# Reading a nanobody's interface with a PepSY domain

An aspartate sits partway along a helix of the target, a PepSY domain-containing protein from Thermaceae, and the starting nanobody reaches it with all three binding loops (CDRs). Every structure and outcome here is a prediction, with no affinity measurement behind it.

Target: MLEVKEAVRIAMDYIQSLYSEKQLPELRLEEVELTPDNQFWEVTLSFVVREPTAYLSLGEAARTREYKVFRINAETGQVQSMKIRRF

Starting nanobody: QVQLVETGGGLVQAGGSLRLSCVASGGTISSSNMGWFRQAPGKERDFVAGILSINGNTYYQDSVKGRFTISRDNAKNTVYLQMNSLKPEDTAVYYCKAFVFDYESLRLLHLVWGRGTLVTVSS

Folding the sequences together gives this model.
Amino acid sequence: MLEVKEAVRIAMDYIQSLYSEKQLPELRLEEVELTPDNQFWEVTLSFVVREPTAYLSLGEAARTREYKVFRINAETGQVQSMKIRRF
Amino acid sequence: QVQLVETGGGLVQAGGSLRLSCVASGGTISSSNMGWFRQAPGKERDFVAGILSINGNTYYQDSVKGRFTISRDNAKNTVYLQMNSLKPEDTAVYYCKAFVFDYESLRLLHLVWGRGTLVTVSS
């Protein structure tokens, strides 16, 4: 079974392989959890999403973050899914 | 410092095949995550295929699954993209990317892009 560090590395490597570095500003590890059946690591990463506006930003403080949950096979390290986490 | 050079681009008719090569110099890429991206005129650079160093797993954009294959040859310090059943919508400049991520420091190390190779698919 993969260790926690390996699961985090796979998620970080995976998202960065799909996007340019400019598409993932302030990438952050949020959470790591093993599923109850011990078959998957669920790794949550986040990054800043900027609202496109020509004139108004009530400041940089209005930035939002997008959250992605990676389901990673705990034996093989294959990324089964990457999904937007909604609250 | 690693440099990446893509070769193998060119003009090909729809249904044809090309093999792109990405040759690294100034360092090895055997422990690097590798990927191919493409950029059509007026578009953002989009993911095509990737291969992770930790486990060798490969990943593909849906539109190229079954047609494109990424592979690596560490002895030649080279990553390939085999492109089969080419379509006009595959026309783009193709870029090779290499990076290493240090999960202990949470830092991106050794990020480098190639200069690109043009692939044109005529109908």
């Amino acid at each position: 079974m993969l260790e926690v560090k390996e699961a985090v590395r796979i998620a970080m490597d995976y998202i960065q392989s799909l996007y340019s570095e400019k598409q993932l500003p302030e990438l952050r590890l949020e959470e790591v959890e093993l599923t109850p059946d011990n078959q998957f690591w669920e790794v949550t990463l986040s990054f800043v999403v900027r609202e496109p506006t020509a004139y108004l930003s009530l400041g940089e403080a209005a930035r939002t973050r997008e959250y992605k949950v990676f389901r990673i096979n705990a034996e093989t390290g294959q990324v089964q899914s990457m999904k937007i986490r909604r609250f | 410092q690693v440099q990446l050079v893509e070769t193998g681009g060119g003009l090909v008719q729809a249904g044809g095949s090309l093999r792109l090569s990405c040759v690294a110099s100034g360092g090895t890429i055997s422990s690097s995550n590798m990927g191919w991206f493409r950029q059509a005129p007026g578009k953002e650079r989009d993911f095509v295929a990737g291969i992770l160093s930790i486990n060798g797993n490969t990943y593909y954009q849906d539109s190229v699954k079954g047609r494109f294959t990424i592979s690596r040859d560490n002895a030649k310090n080279t990553v390939y993209l085999q492109m089969n059943s080419l379509k006009p919508e595959d026309t783009a400049v193709y870029y090779c990317k290499a990076f290493v991520f240090d999960y202990e420091s949470l830092r991106l190390l050794h990020l480098v892009w190639g200069r690109g190779t043009l692939v044109t698919v005529s109908s």

Numbering is sequential along each chain, without antibody conventions. That aspartate is target D13, touched by binder N33, L52 and F99. Binder framework residues F37 and F47 cover target L18, farther along the helix. Mutations are always in the binder, and each mutant is compared with its parent, the best design so far.

## N57Q, Y59P, K97F and Y103Q

Would these mutations be a step backward? Yes, predicted binding worsens.

In CDR2, N57 only brushes the target, but Y59 packs on target Y14 and V79 and hydrogen-bonds to V79's backbone. In CDR3, K97 bonds to the backbone of target Q16 and Y19, while Y103 lies against target K5 and R9. The mutant has no reliable pose. Losing two aromatic rings and a hydrogen-bond donor could explain that, though none is tested alone.

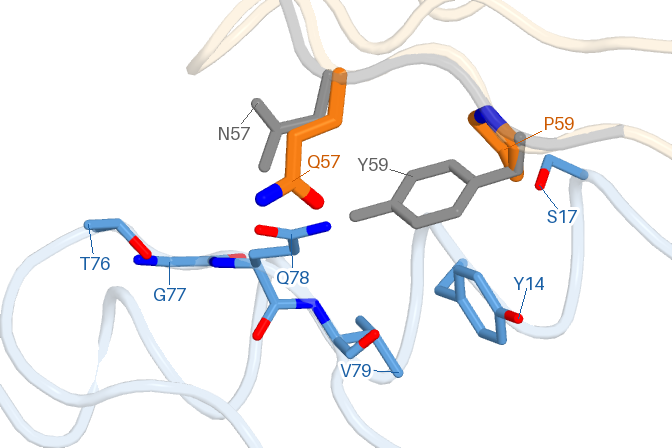
Y59P and N57Q, laid onto the parent's pose near target Y14, Q78 and V79, with old side chains gray, new ones orange and target residues blue. Dashes in these pictures mark polar contacts in a single prediction; the discussion ignores those that don't recur across predictions.

## I54G and F99L

Does this pair give the target a stronger partner? No, a weaker one is predicted.

I54 in CDR2 packs on target R9 and I10, and F99 in CDR3 covers target D13, Q16 and S17. Both replacements are smaller and probably leave the helix less covered, but the mutant's position is too uncertain to tell.

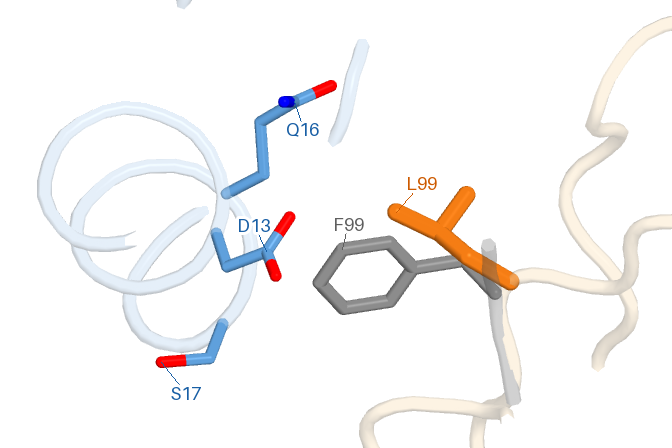
F99L, laid onto the parent's pose beside target D13, Q16 and S17.

## Y103F and L108I

Where does this mutant land relative to the parent? Below it, by prediction.

Y103 loses its hydroxyl near target K5 and R9, and L108, a CDR3 residue grazing target Q16, becomes branched nearer its backbone. No dependable pose emerges, and the old contacts do not explain why such mild changes hurt.

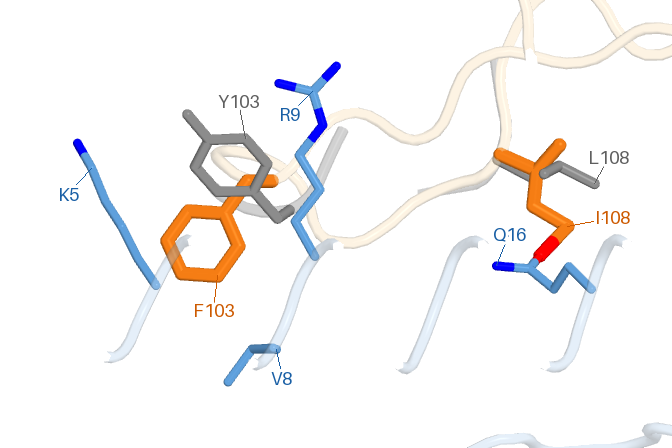
Y103F and L108I with target K5, V8, R9 and Q16.

## L52I and L106I

Would two leucine-to-isoleucine swaps set the binder back? Yes, computed binding worsens.

L52 in CDR2 rests on target D13, and L106 in CDR3 skims target M12. The mutant cannot be placed with confidence. Since isoleucine is just as hydrophobic, shape or backbone preference may matter at either position.

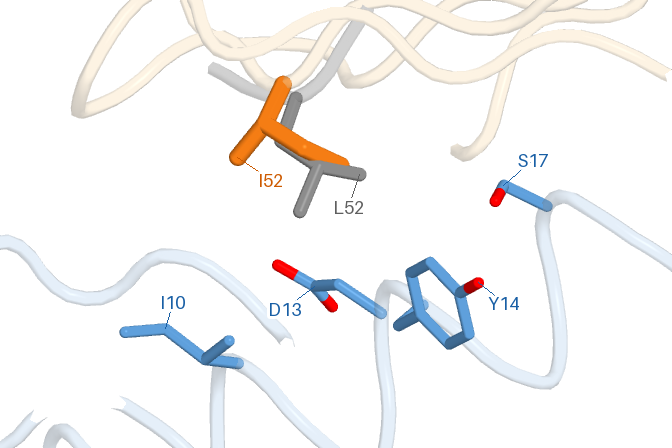
L52I, laid onto the parent's pose near target I10, D13 and Y14.

## L52I, N55D, F99R and F101Y

Do these mutations make a stronger partner? No, the modelled partner is weaker.

N55 in CDR2 hydrogen-bonds to the backbone of target G77, and aspartate lacks its amide donor. F99R and F101Y add polar groups where CDR3 rings cover the helix from target M12 to S17, and L52I again alters a contact with target D13. Any could contribute, and the pose is unresolved.

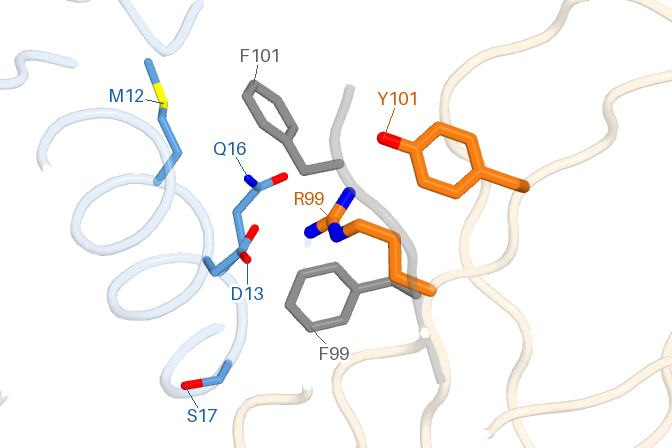
F99R and F101Y, laid onto the parent's pose along target M12, D13, Q16 and S17.

## S31N, S32I, N57S and L108Y

Where does this combination land? Far above the parent in predicted binding, so it becomes the new parent.

Serine at 57 turns a glancing contact into a hydrogen bond with target Q78. Y108 bonds to target Q16 and packs on Q16 and E21, where leucine hardly reached. CDR1 positions 31 and 32 make no lasting contact before or after. The new bonds plausibly help, but the credit belongs to the group.

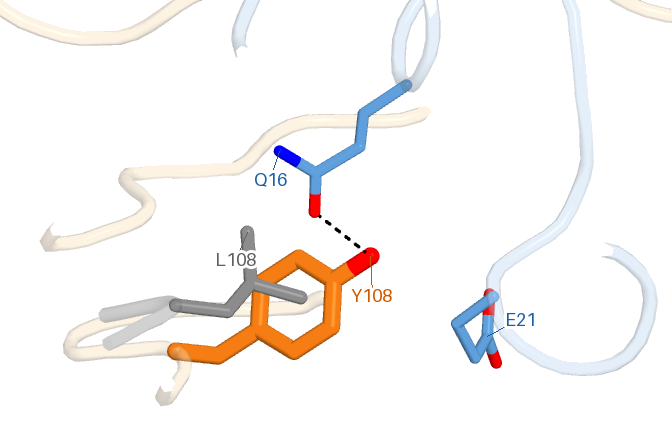
L108Y beside target Q16 and E21.

## Y108L and L111N

Would this pair be a step backward? Yes, a large one is predicted.

Leucine at 108 gives up the bond to target Q16 and only brushes Q16 and E21. Nearby in CDR3, position 111 trades packing on target E21 for a hydrogen bond to it. In this parent, that exchange apparently cannot make up for the lost packing.

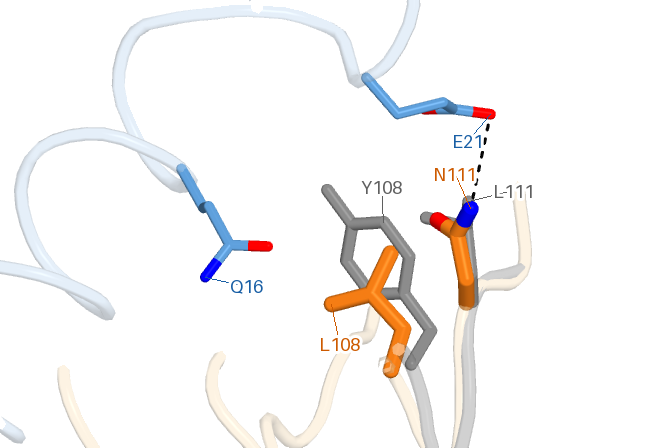
Y108L and L111N with target Q16 and E21.

## Y108L and L111D

Does this version offer the target a stronger partner? No, it is expected to be much weaker.

The tyrosine's contacts with target Q16 and E21 are again at stake, and aspartate replaces a leucine that packs on E21. Like charges could repel there, although no trustworthy pose is available to show it.

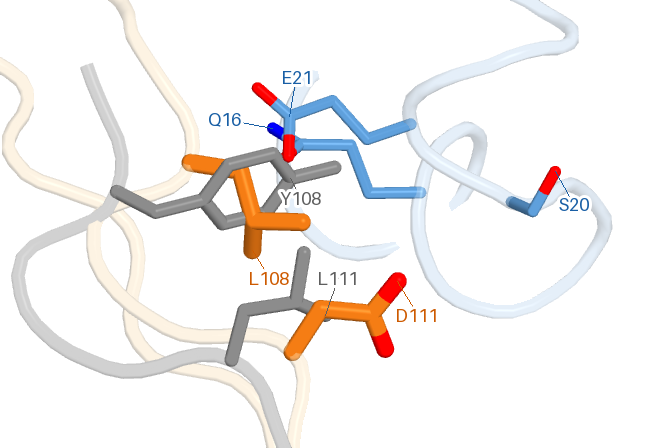
Y108L and L111D near target Q16, S20 and E21.

## F101L and Y108L

Where does this mutant land? Above the parent, by prediction, and both mutations carry forward.

The parent's F101 packs on target Q16, whereas L101 reaches both M12 and Q16. L108 now packs on target Q16, and its backbone bonds to target Q23. Binder F37 and R45 gain contact with target S20, and binder T58 gains a backbone bond to target Q78. Meanwhile, binder Y103 leaves target M12 and binder L111 leaves target E21.

The smaller residue at 101 may let the loop settle differently, which would explain why Y108L fares better in this company.

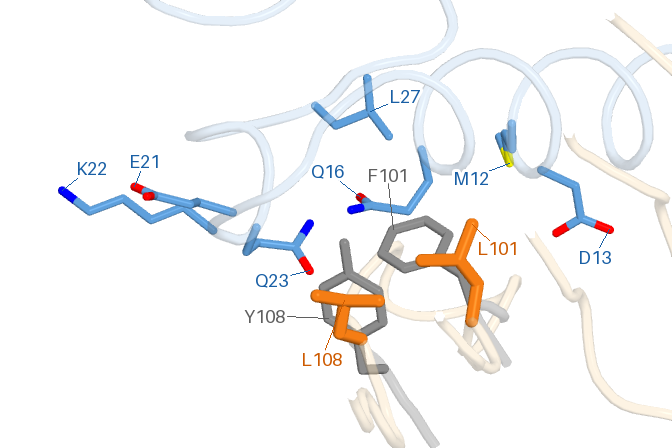
Y108L and F101L with target M12, Q16, E21 and Q23.

## Y59D and K97R

Would these two set the binder back? Yes, modelled binding worsens greatly.

Y59 packs on target Y14, Q78 and V79 and bonds to V79's backbone, while K97 bonds to the backbone of target Q16 and Y19. The mutant adopts a different pose, with D59 on target T53 and R97 bonding to the backbone of target Y55 and L56. A small, charged aspartate probably cannot replace the ring, though K97R may also contribute.

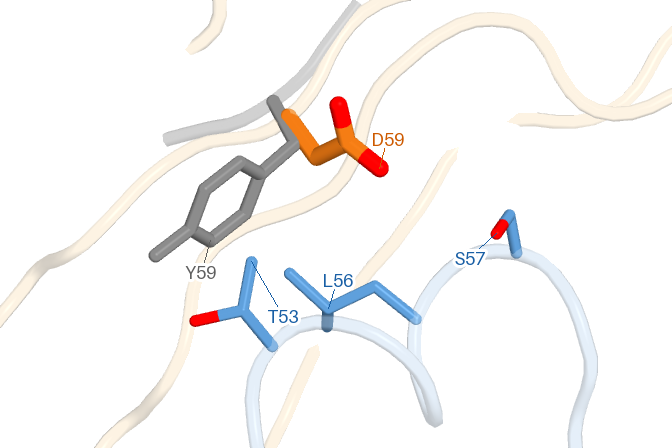
Y59D near target T53, L56 and S57, with the parent laid onto the new pose.

## Y103F, L106F, R107V and L108F

Does this CDR3 make a stronger partner? No, a far weaker one is predicted.

In the parent, Y103 packs on target R9 and D13 and hydrogen-bonds to D13, which phenylalanine's ring cannot do. L106 packs on target M12 and L27, R107 on target Q23, and L108 on target Q16. The backbones of both leucines bond to Q23. Larger rings might crowd this stretch, but the mutant finds no convincing pose.

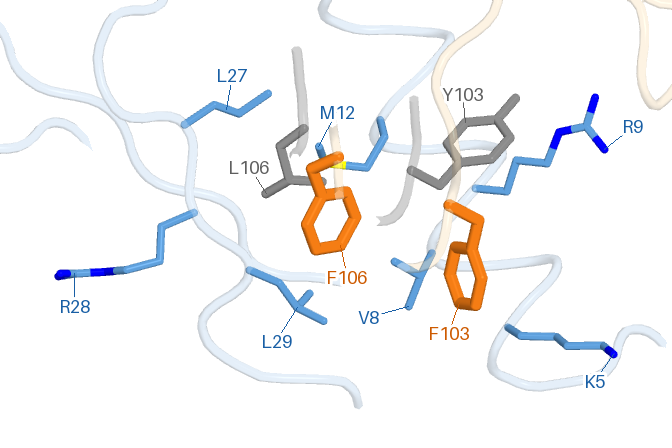
L106F and Y103F near target R9, M12 and L27.

## I54Q and L108H

Where does this pair land? Far below the parent in computed binding.

Polar side chains replace hydrophobic ones that pack on target R9 and I10 (I54) and target Q16 (L108), and the pose becomes uncertain. Glycine at 54 also belongs to a losing mutant, suggesting that this position needs nonpolar bulk.

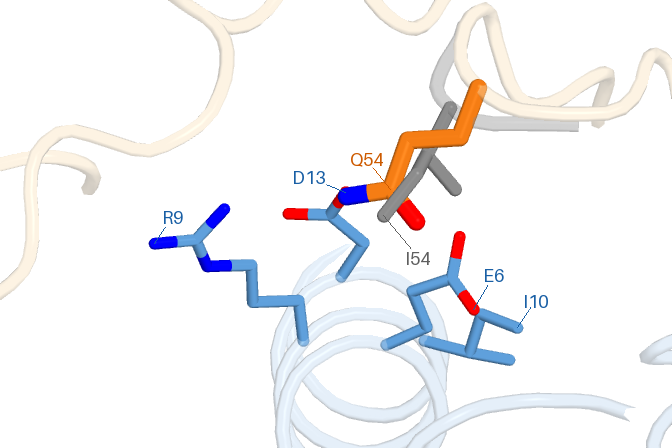
I54Q, laid onto the parent's pose beside target E6, R9, I10 and D13.

## H110L and L111N

Would these mutations be a step backward? No, a predicted step forward, and the mutant becomes the parent.

Neither CDR3 position holds a steady target contact before or after. Elsewhere, binder N33 loses target D13, binder R45 loses target S20, and binder K97 loses its bond to target Q16. The contacts do not explain the gain. Unlike in the earlier L111N mutant, however, the leucine being replaced has no packing on target E21 to give up.

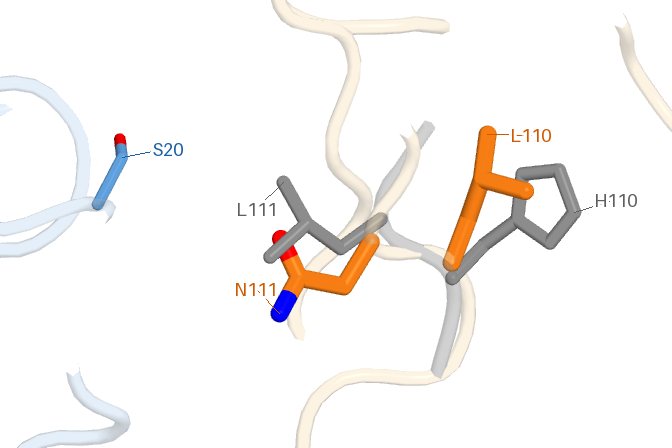
L111N and H110L with target S20.

## Y103I and L108I

Does this pair give the target a stronger partner? No, the modelled partner is much weaker.

I103 packs on target V8, R9 and M12 but loses tyrosine's contact and hydrogen bond with target D13. I108 keeps target Q16 and adds packing and a backbone bond with target Q23. Binder N33 regains target D13 and binder N111 meets target K22, while binder L106 loses target L27. The new contacts apparently do not compensate, with the missing D13 bond a plausible cost.

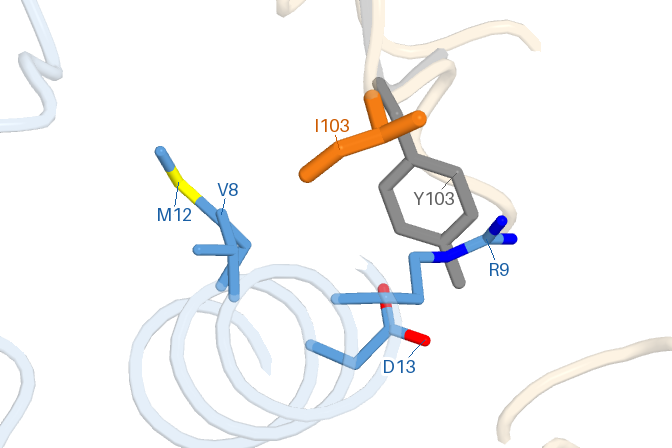
Y103I among target V8, R9, M12 and D13.

## F99R and Y103F

Where does this mutant land? Far below the parent, by prediction.

A flexible, charged arginine replaces the ring lying on target Q16 and S17, and position 103 loses the hydroxyl that can bond to target D13. Either could account for the lack of a settled pose.

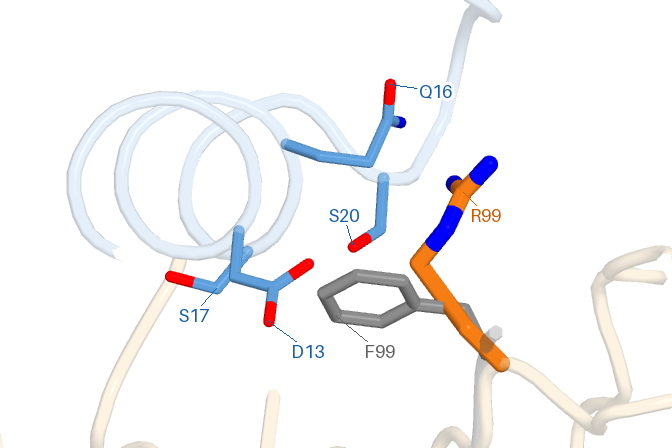
F99R, laid onto the parent's pose near target D13, Q16 and S17.

## F99R, Y103F, L106G and N111G

Would this set be a step backward? Yes, expected binding worsens sharply.

Besides the same changes at 99 and 103, it removes the leucine that packs on target M12 and L27. N111 has no steady contact to lose, but two glycines may loosen CDR3. The pose is again unreliable, and since F99R and Y103F fare badly already, the glycines' effect is unclear.

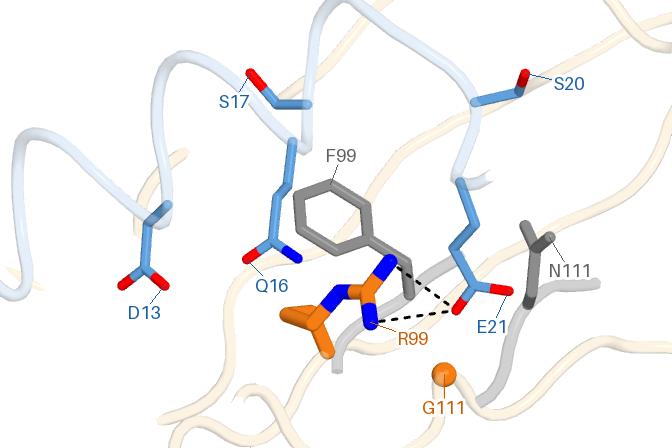
F99R and N111G near target Q16, S17, S20 and E21.

## What the predictions favor

The best design overall is the H110L and L111N mutant, which also carries S31N, S32I, N57S and F101L, with position 108 back at leucine. It is predicted to bind far better than the start, through a confidently modelled interface.

Final nanobody: QVQLVETGGGLVQAGGSLRLSCVASGGTISNINMGWFRQAPGKERDFVAGILSINGSTYYQDSVKGRFTISRDNAKNTVYLQMNSLKPEDTAVYYCKAFVLDYESLRLLLNVWGRGTLVTVSS

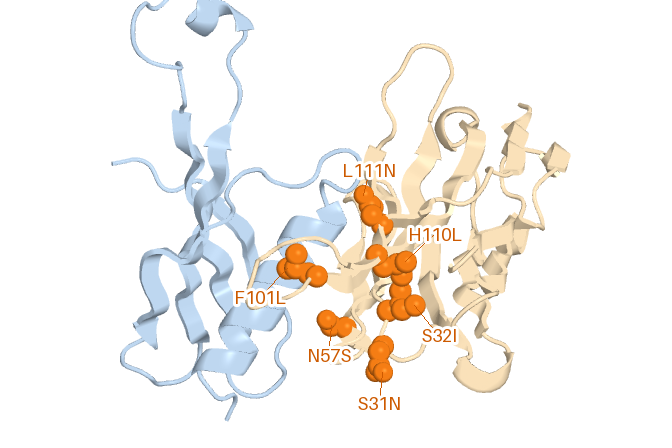
The final complex, with the target pale blue, the binder pale orange and side chains that differ from the start as orange spheres.

The predictions favor covering the target helix from R9 to L18 with hydrophobic and aromatic side chains. On the binder, that means I54 on R9 and I10, L52 on D13 and Y14, and F99 on Q16 and S17. Binder leucines 101 and 106 cover M12, L108 meets Q16, and framework F37 and F47 cover L18.

They also favor well-placed hydrogen bonds: binder Y103 to target D13, and binder N55, T58 and Y59 to the target's G77 to V79 loop. Tyrosine suits 59 and 103 because it offers both a ring and a hydroxyl.

Because every mutant combines changes, the warnings apply to combinations. Avoid replacing either tyrosine, putting charge at 59 or 99, shrinking I54 or making it polar, and assuming isoleucine can stand in for leucine. Judge positions 108 and 111 alongside their neighbors, since the same mutations there appear in both better and worse predicted binders.